# Side-chain changes in a minibinder against a peptidoglycan transglycosylase

The target is a biosynthetic peptidoglycan transglycosylase from Erwiniaceae.

Target sequence: MNKDLFLIQYKMDTSQPDFDEIHYLIMALEDRRFMSHRGVDYKSIIREFFKKIRGKKHGGASTIDMQMVRTITNYKEITLKRKTYEIILAFSVNFKYSKKQIINCYLQNAYFGYDLIGLESACHKVYGKKSSDLNLHEKARIAAMLLRPRPKKPSEKWELAVKSRAAYAQSVRMRMENSN

Starting minibinder sequence: SIDDLVDSAISSGSNPEDDLILLMSLAKDAYKAYKKSGSSSSKEEFKAVVRGFIRFMISLSSGGSYSEDDLEDIDEIEEEYEDVIEEEDEDDD

The predicted pose of the binder on its target:
């Protein structure tokens, strides 16, 4: 654990830009309670755990904290032991760092597709713009690429999947705003 | 008891990965026992294991101590798992 915490500290940027709409779109798709939980969403984990043991279709329970840990430490195997370790490490990270630090560290290192590592690199290579200069549709598309990474040779099928996911992100984001 | 197991795991803290895996296994077994029997005693055992699981996870996030806010989180999570149990009973056609 100390080795992984050192690696995370090394990757963590002290610069903390304000939250942008692209962060809220990513939260809508990946972790709707990101701002309120302590690195793990107990309610989601319990719900998905019981769906799993019932044999029912289940979604993911991973938080942005857990996804950041997985991205930085580069865990490739999906085992119960590795999943448990991710949970414990996500708690430690959330205790030590702010939510702004965690999501920005995640996005700086996240995979958006072939030759698209990191949010700003992806925005630049796809649109020739900084993430902050993207319009709402462009932001939603980039956010959707976290779930639907762009392949080396994008197909029409991939384009439709990304468009669908981007529209969903905007719909969920609108509901999150109306709840306030 | 499950409470004694959780208390020991929290105080020792020596292998939290194995402790969490054990608690997840116990929760699975308690659920299956409750689903099979439907008895009030198996329901209470299941709730006790779920509470123990929640207590352990909160302990990991707070470094082994509870605050008044943590106690509210436990109550909210217990309420949530009761909804999960009720949802499964409704789905059990």
């Amino acid at each position: 654990m100390n080795k992984d915490l050192f690696l995370i500290q090394y990757k963590m940027d002290t610069s903390q830009p304000d939250f942008d709409e692209i962060h809220y779109l990513i939260m809508a798709l990946e972790d709707r309670r990101f701002m309120s939980h302590r690195g793990v969403d107990y309610k989601s984990i319990i719900r998905e755990f019981f769906k799993k043991i019932r044999g029912k279709k289940h979604g993911g329970a991973s938080t942005i904290d857990m996804q950041m840990v997985r991205t930085i430490t580069n865990y490739k195997e999906i085992t119960l032991k590795r999943k448990t370790y991710e949970i414990i490490l996500a708690f430690s990270v959330n205790f030590k760092y702010s939510k702004k630090q965690i999501i920005n560290c995640y996005l700086q290192n996240a995979y958006f597709g072939y030759d698209l590592i990191g949010l700003e690199s992806a925005c630049h290579k796809v649109y020739g713009k900084k993430s902050s200069d993207l319009n709402l549709h462009e932001k939603a598309r980039i956010a959707a690429m976290l779930l639907r990474p762009r392949p080396k040779k994008p197909s029409e099928k991939w384009e439709l999947a990304v468009k669908s996911r981007a529209a969903y992100a905007q719909s969920v984001r609108m509901r999150m705003e109306n709840s306030n | 008891s499950i409470d004694d197991l959780v208390d020991s795991a929290i105080s020792s803290g020596s292998n939290p990965e194995d402790d969490l895996i054990l608690l997840m296994s116990l929760a699975k077994d308690a659920y299956k026992a409750y689903k099979k029997s439907g008895s009030s005693s198996s329901k209470e055992e299941f709730k006790a294991v779920v509470r123990g699981f929640i207590r352990f996870m909160i302990s990991l996030s707070s470094g082994g101590s509870y605050s008044e806010d943590d106690l509210e989180d436990i109550d909210e999570i217990e309420e949530e798992y009761e909804d999960v149990i009720e949802e499964e009973d409704e789905d059990d056609d």

Every structure and outcome described here is computed, and none rests on a binding measurement.

## The third helix and the acidic fourth helix

The first candidate carries Met57→Phe and Glu88→Asp, and the prediction is enhanced binding. On the binder's third helix, Met57 packs against target Tyr42 and Ile45; the phenyl ring also reaches Ile46 and Phe91. Asp88 preserves the salt bridge to target Arg54, and binder Tyr81 gains contact with target Arg47. Fuller hydrophobic packing may explain the gain, though neither mutation is isolated. This candidate becomes the running best.

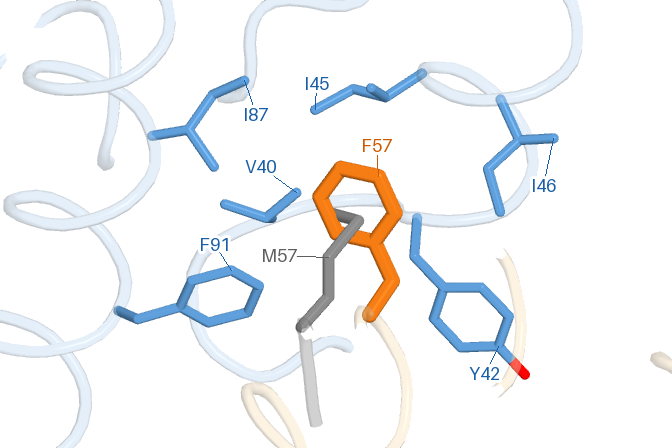
Met57→Phe near target Tyr42, Ile45, Ile46 and Phe91, with the old side chain gray, the new one orange and target residues blue. In every panel, a dashed line is a polar contact in that particular model; some don't hold up in repeat predictions, and the text doesn't count them.

Next under evaluation are Asp73→Trp, Val84→Trp and Asp88→Trp, which give a far looser predicted binder than the running best. On the fourth helix, Asp73 hydrogen-bonds to target Tyr42 and pairs with Lys43, while Val84 and Asp88 meet target Arg54. No reliable pose emerges, plausibly because bulky, neutral indoles cannot replace the salt bridges.

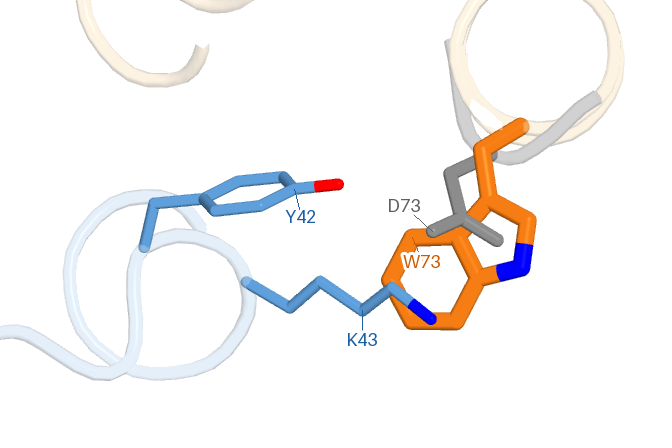
Asp73→Trp laid onto the earlier pose, beside target Tyr42 and Lys43.

With Asp73→Glu and Glu80→Lys, the binder is likely looser than the running best. The first mutation lengthens the acid facing target Lys43, and the second reverses the charge paired with target Arg47. Repulsion is a reasonable suspect, but the docking is too uncertain to confirm it.

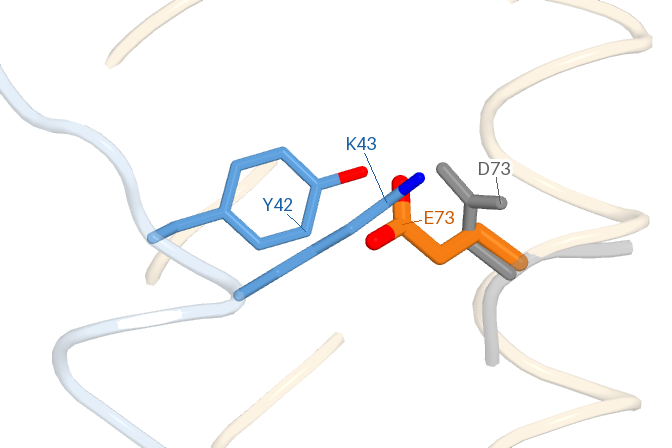
Asp73→Glu laid onto the earlier pose, near target Tyr42 and Lys43.

## The second helix and the hydrophobic face

Met24→Gln and Tyr31→His send predicted binding sharply down. In the binder's second helix, Met24 lies against target Phe49 and Leu80, and Tyr31 against Ile53 and Arg54. The complex is no longer modelled with confidence; more polar side chains may suit this largely nonpolar surface poorly.

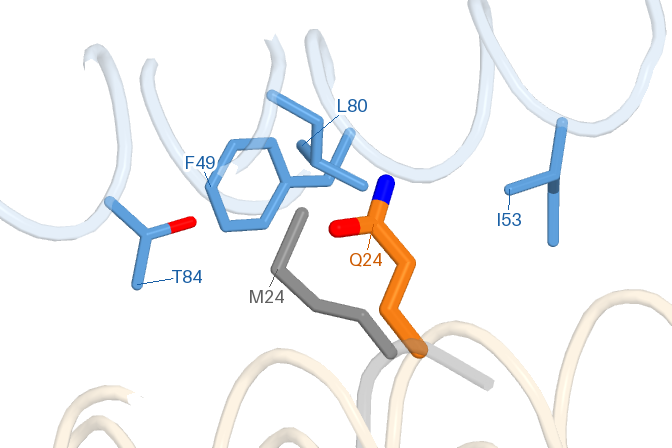
Met24→Gln among target Phe49, Ile53, Leu80 and Thr84.

In the candidate with Glu17→Asp, Ile54→Glu, Phe57→Ser and Tyr81→Lys, the modelled hold on the target is much weaker. Binder Glu17 ordinarily touches target Tyr85 and Ile88, Ile54 and Phe57 cover Ile46, and Tyr81 packs against Arg47 and Phe50. Exchanging hydrophobic groups for polar or charged ones probably explains why no dependable placement is found.

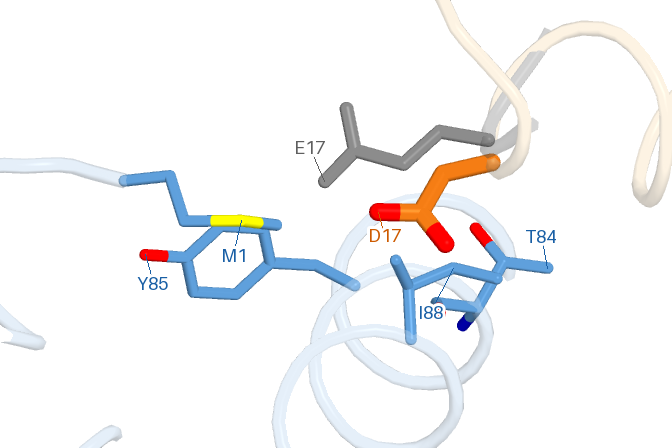
Glu17→Asp laid onto the earlier pose, near target Thr84, Tyr85 and Ile88.

If Glu17→Arg, Ile21→Leu, Asp70→Glu and Tyr81→Trp are tested together, they are expected to come out behind the running best. Binder Ile21 rests on target Lys81 and Thr84, and Asp70 only grazes Tyr42; both changes are conservative. Reversing the charge at 17 or enlarging the ring beside target Arg47 and Phe50 could matter more, but the uncertain pose leaves this open.

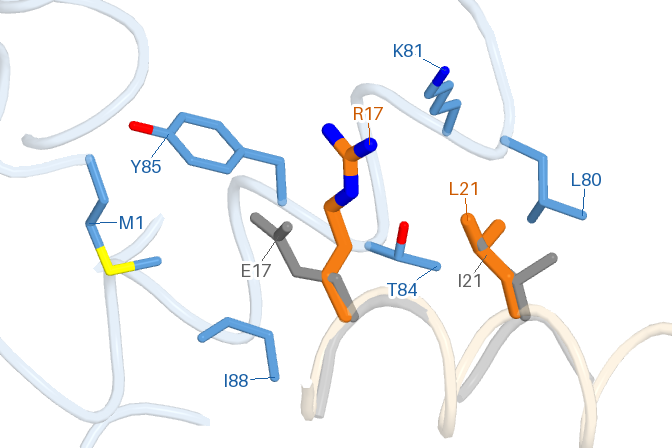
Glu17→Arg and Ile21→Leu near target Leu80, Lys81, Thr84, Tyr85 and Ile88.

## Around the target's basic residues

For Asp70→Asn with Asp73→Gln, the prediction is greatly reduced binding. Amides can still hydrogen-bond, but Gln73 cannot reproduce the salt bridge to target Lys43. Since binder position 70 is peripheral, that lost charge is the likelier reason the binder finds no settled position.

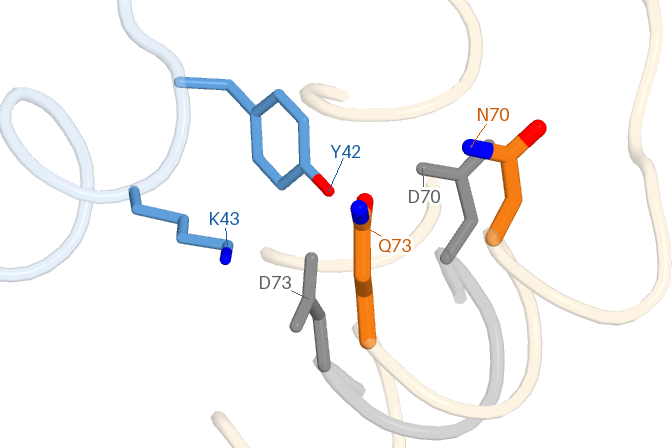
Asp70→Asn and Asp73→Gln laid onto the earlier pose, beside target Tyr42 and Lys43.

The pair Pro16→Val and Asp88→Tyr yields a much looser binder in the model, with no trustworthy pose. Binder Pro16 touches target Ile88, and replacing it may alter the start of the second helix. Tyrosine, meanwhile, gives up the charge that pairs with target Arg54.

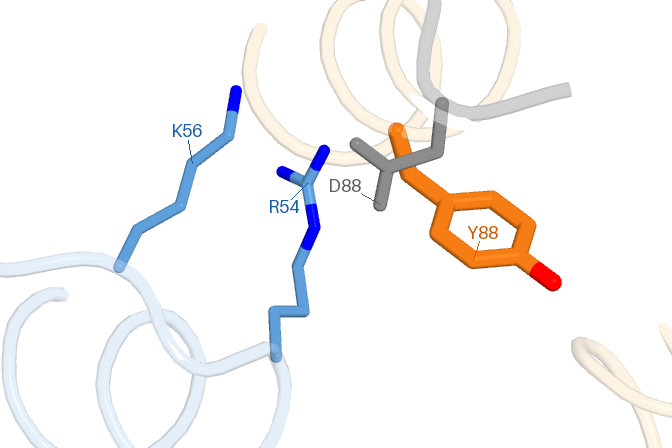
Asp88→Tyr near target Arg54 and Lys56.

A binder with Ala27→Leu, Phe57→Met, Ile58→Ala and Asp88→Leu is likely looser than the running best. Leucine may crowd target Phe49 and Phe50, where Ala27 fits, while alanine at 58 offers target Tyr42 less surface. The acid facing target Arg54 also disappears. With the docking unresolved, these effects cannot be separated from the change at 57.

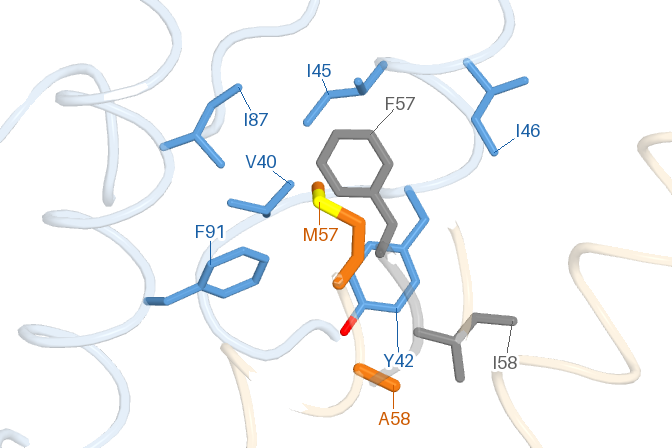
Phe57→Met and Ile58→Ala near target Tyr42, Ile45, Ile46 and Phe91.

Asp70→Asn, Glu80→Arg and Asp91→Arg take predicted binding far below the running best. Besides neutralizing the acid near target Tyr42, they put positive charges where binder Glu80 and Asp91 pair with target Arg47 and Lys56. No convincing complex forms, consistent with repulsion from this basic surface.

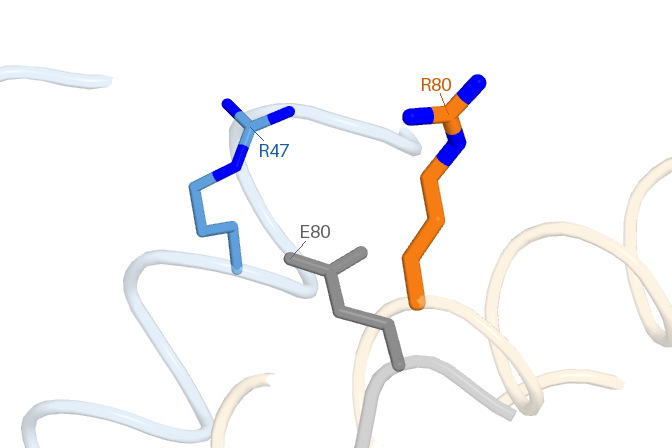
Glu80→Arg beside target Arg47.

## Packing along the second and third helices

With Met24→Ile, Val50→Phe, Phe53→Val and Ser62→Glu, the computed hold is much weaker and the pose doubtful. Binder Val50 meets target Phe50, Phe53 spans Ile46, Phe49 and Phe50, and Ser62 merely brushes Arg38. Moving bulk from 53 to 50 and branching the side chain at 24 may spoil the fit, even though all three remain hydrophobic.

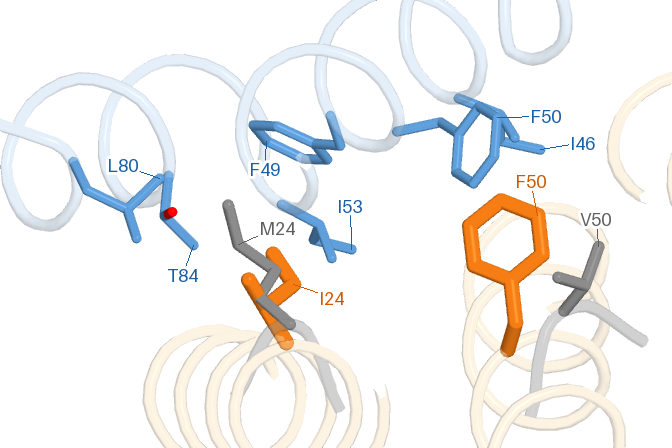
Met24→Ile and Val50→Phe among target Ile46, Phe49, Phe50 and Leu80.

The combination Leu20→Glu, Met24→His and Phe57→Met is predicted to fall behind the running best. Binder Leu20 packs against target Thr84 and Ile87, and Met24 against Phe49 and Leu80. The model cannot place this candidate securely, perhaps because burying a carboxylate and an imidazole there is costly.

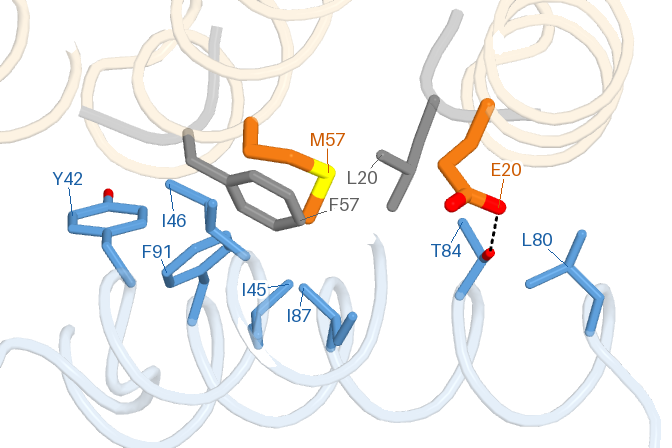
Leu20→Glu and Phe57→Met with target Tyr42, Ile46, Thr84, Ile87 and Phe91.

For Glu17→Val, Ile21→Leu, Phe57→Met and Tyr81→Leu, the prediction is enhanced binding. Val17 keeps the contacts with target Tyr85 and Ile88 without bringing a charge, and Leu21 adds target Leu80 to Lys81 and Thr84. Met57 retains the phenylalanine's partners, so a ring is apparently unnecessary there. Leu81 keeps target Phe50 but gives up Arg47 and the hydrogen bond to its backbone, and binder Leu20 loses target Ile87. Better nonpolar matching on the second helix may outweigh these losses. All four mutations are carried forward.

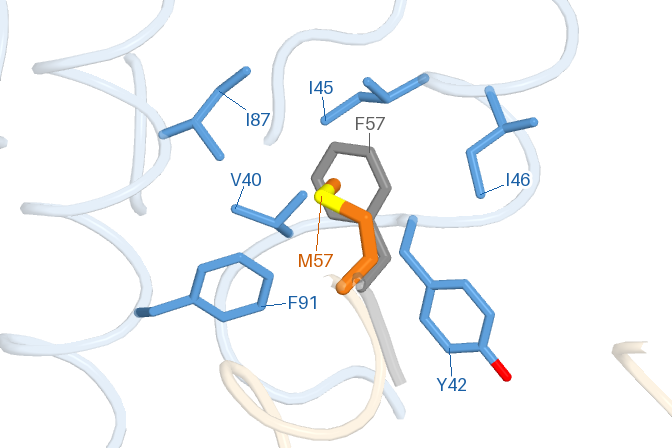
Phe57→Met among target Tyr42, Ile45, Ile46 and Phe91.

Evaluating Met24→Val, Lys28→Phe, Leu60→Phe and Asp88→Tyr gives a far looser predicted binder than the new running best. Valine shortens the reach toward target Phe49 and Leu80. Rings replace Lys28, beside target Ile53, and Leu60, against target Ile88 and Phe91, while the Arg54 salt bridge is forfeited. Any of these could account for the lack of a credible pose.

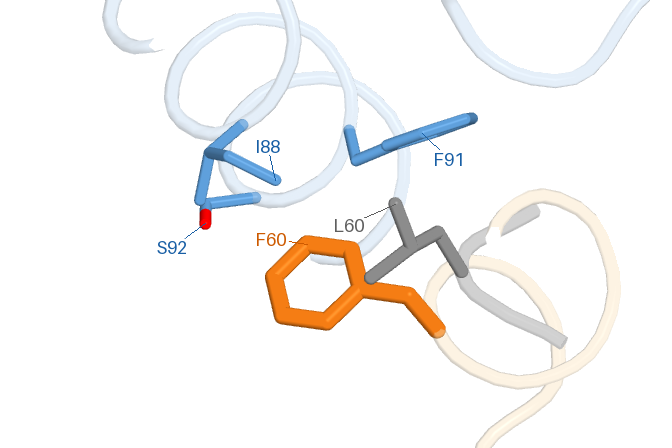
Leu60→Phe near target Ile88, Phe91 and Ser92.

## Around the target helix from Tyr42 to Arg54

With Ile58→Val, Asp70→Glu and Ile77→Leu, the binder is likely tighter than the running best. Leu77 reaches target Ile46 and Arg47 as well as Lys43, the isoleucine's partner. Val58 stays on target Tyr42, and Glu70 only skims Arg38 and Tyr42. Binder Ser61 and Asp73 also pack against Tyr42, and Phe46 gains target Ile53. The pattern suggests closer seating along this helix, and the set is retained.

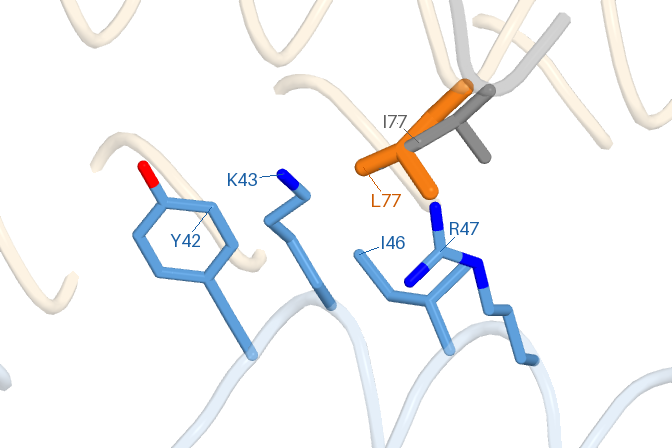
Ile77→Leu beside target Tyr42, Lys43, Ile46 and Arg47.

Leu20→Ile and Glu76→Ile bring predicted binding down. Ile20 adds target Ile88 to Thr84, but Ile76 scarcely reaches target Arg47, whereas the glutamate bridges both Lys43 and Arg47. Binder Ala27, Phe46 and Phe53 all lose target Phe50. A new salt bridge from binder Glu87 to target Arg54 apparently does not compensate.

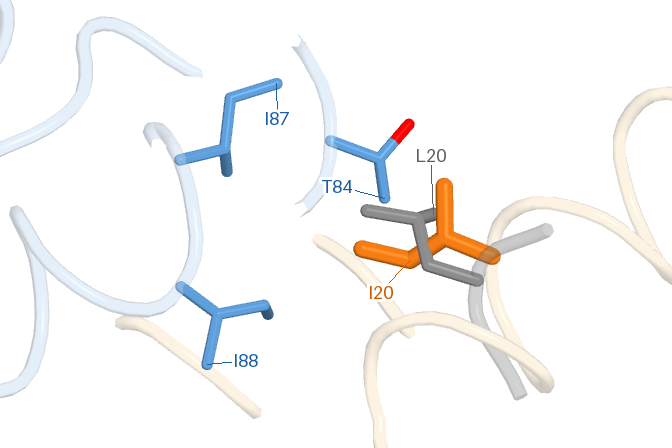
Leu20→Ile near target Thr84, Ile87 and Ile88.

In the candidate with Tyr31→Ala and Phe53→Trp, the modelled hold is stronger. Trp53 keeps target Ile46 and Phe49 and trades Phe50 for Ile45; Ala31 keeps target Ile53 but releases Arg54. Binder Leu20 gains target Ile87 and Ile88, and Phe46 gains Phe49, while Met24 and Ala27 lose Phe49 and Ala27 also loses Phe50. The larger indole and smaller alanine may together let the helices settle more favorably. Both mutations join the running best.

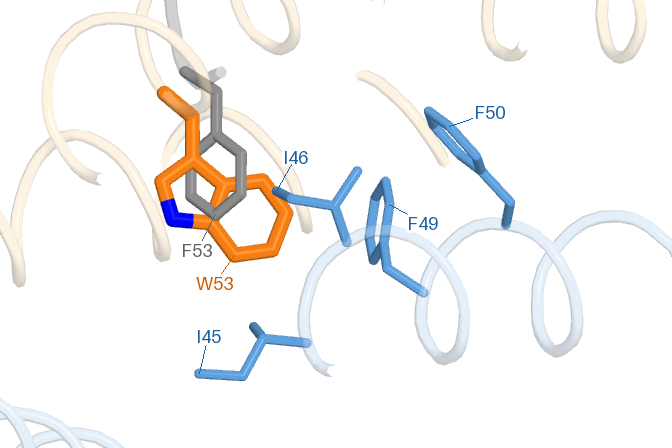
Phe53→Trp among target Ile45, Ile46, Phe49 and Phe50.

If Val58→His and Glu80→Met are tested, they are expected to come out far behind the running best. The pose shifts: His58 makes only glancing contact with target Arg38 and Tyr42, and Met80 lies against Tyr42 and Lys43, without the glutamate's salt bridge to Arg47 or its contact with Phe50. Binder Ala27, Lys28 and Phe46 find new partners, but Pro16 loses target Ile88, Leu20 loses Ile87 and Phe46 loses Phe49. The acid at 80 may help fix the binder's register.

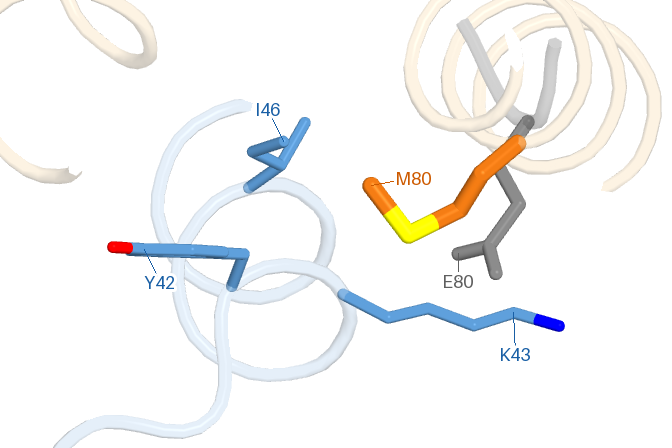
Glu80→Met with the old binder laid onto the new pose, near target Tyr42, Lys43 and Ile46.

## What the target wants from a binder

The best design overall is the Tyr31→Ala, Phe53→Trp candidate, which inherits Glu17→Val, Ile21→Leu, Ile58→Val, Asp70→Glu, Ile77→Leu, Tyr81→Leu and Glu88→Asp, with position 57 back to methionine. Its interface is modelled confidently, and its predicted binding is far better than that of the starting design.

Final sequence: SIDDLVDSAISSGSNPVDDLLLLMSLAKDAAKAYKKSGSSSSKEEFKAVVRGWIRFMVSLSSGGSYSEDELEDIDELEEELEDVIEEDDEDDD

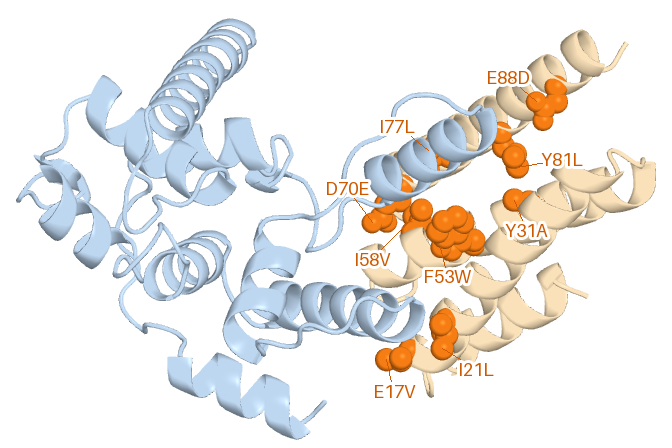
The final complex, with the target pale blue, the binder pale orange and side chains that differ from the start as orange spheres.

The predictions favor a broad hydrophobic face bordered by acids, although every mutation is tested in company and individual preferences remain inferences. On the second helix, binder Pro16, Val17, Leu20, Leu21 and Met24 supply nonpolar cover for target Leu80, Thr84, Ile87 and Ile88, and alanine suffices at 31, against Ile53. On the third, a large aromatic at 53 suits target Ile45, Ile46 and Phe49, supported by binder Phe46, Val50 and Ile54. Methionine or phenylalanine at 57 and a branched aliphatic residue at 58 suit target Tyr42, while binder Leu60 and Ser61 meet Phe91.

On the fourth helix, the models favor leucine at 77 and 81, with acids at 73, 76 and 80 for target Lys43 and Arg47. They also favor an acid near target Arg54, a role filled by binder Glu87 in the final model and by position 88 earlier. They disfavor neutralizing or reversing these charges, replacing Met24, and introducing polar or charged side chains into the hydrophobic face.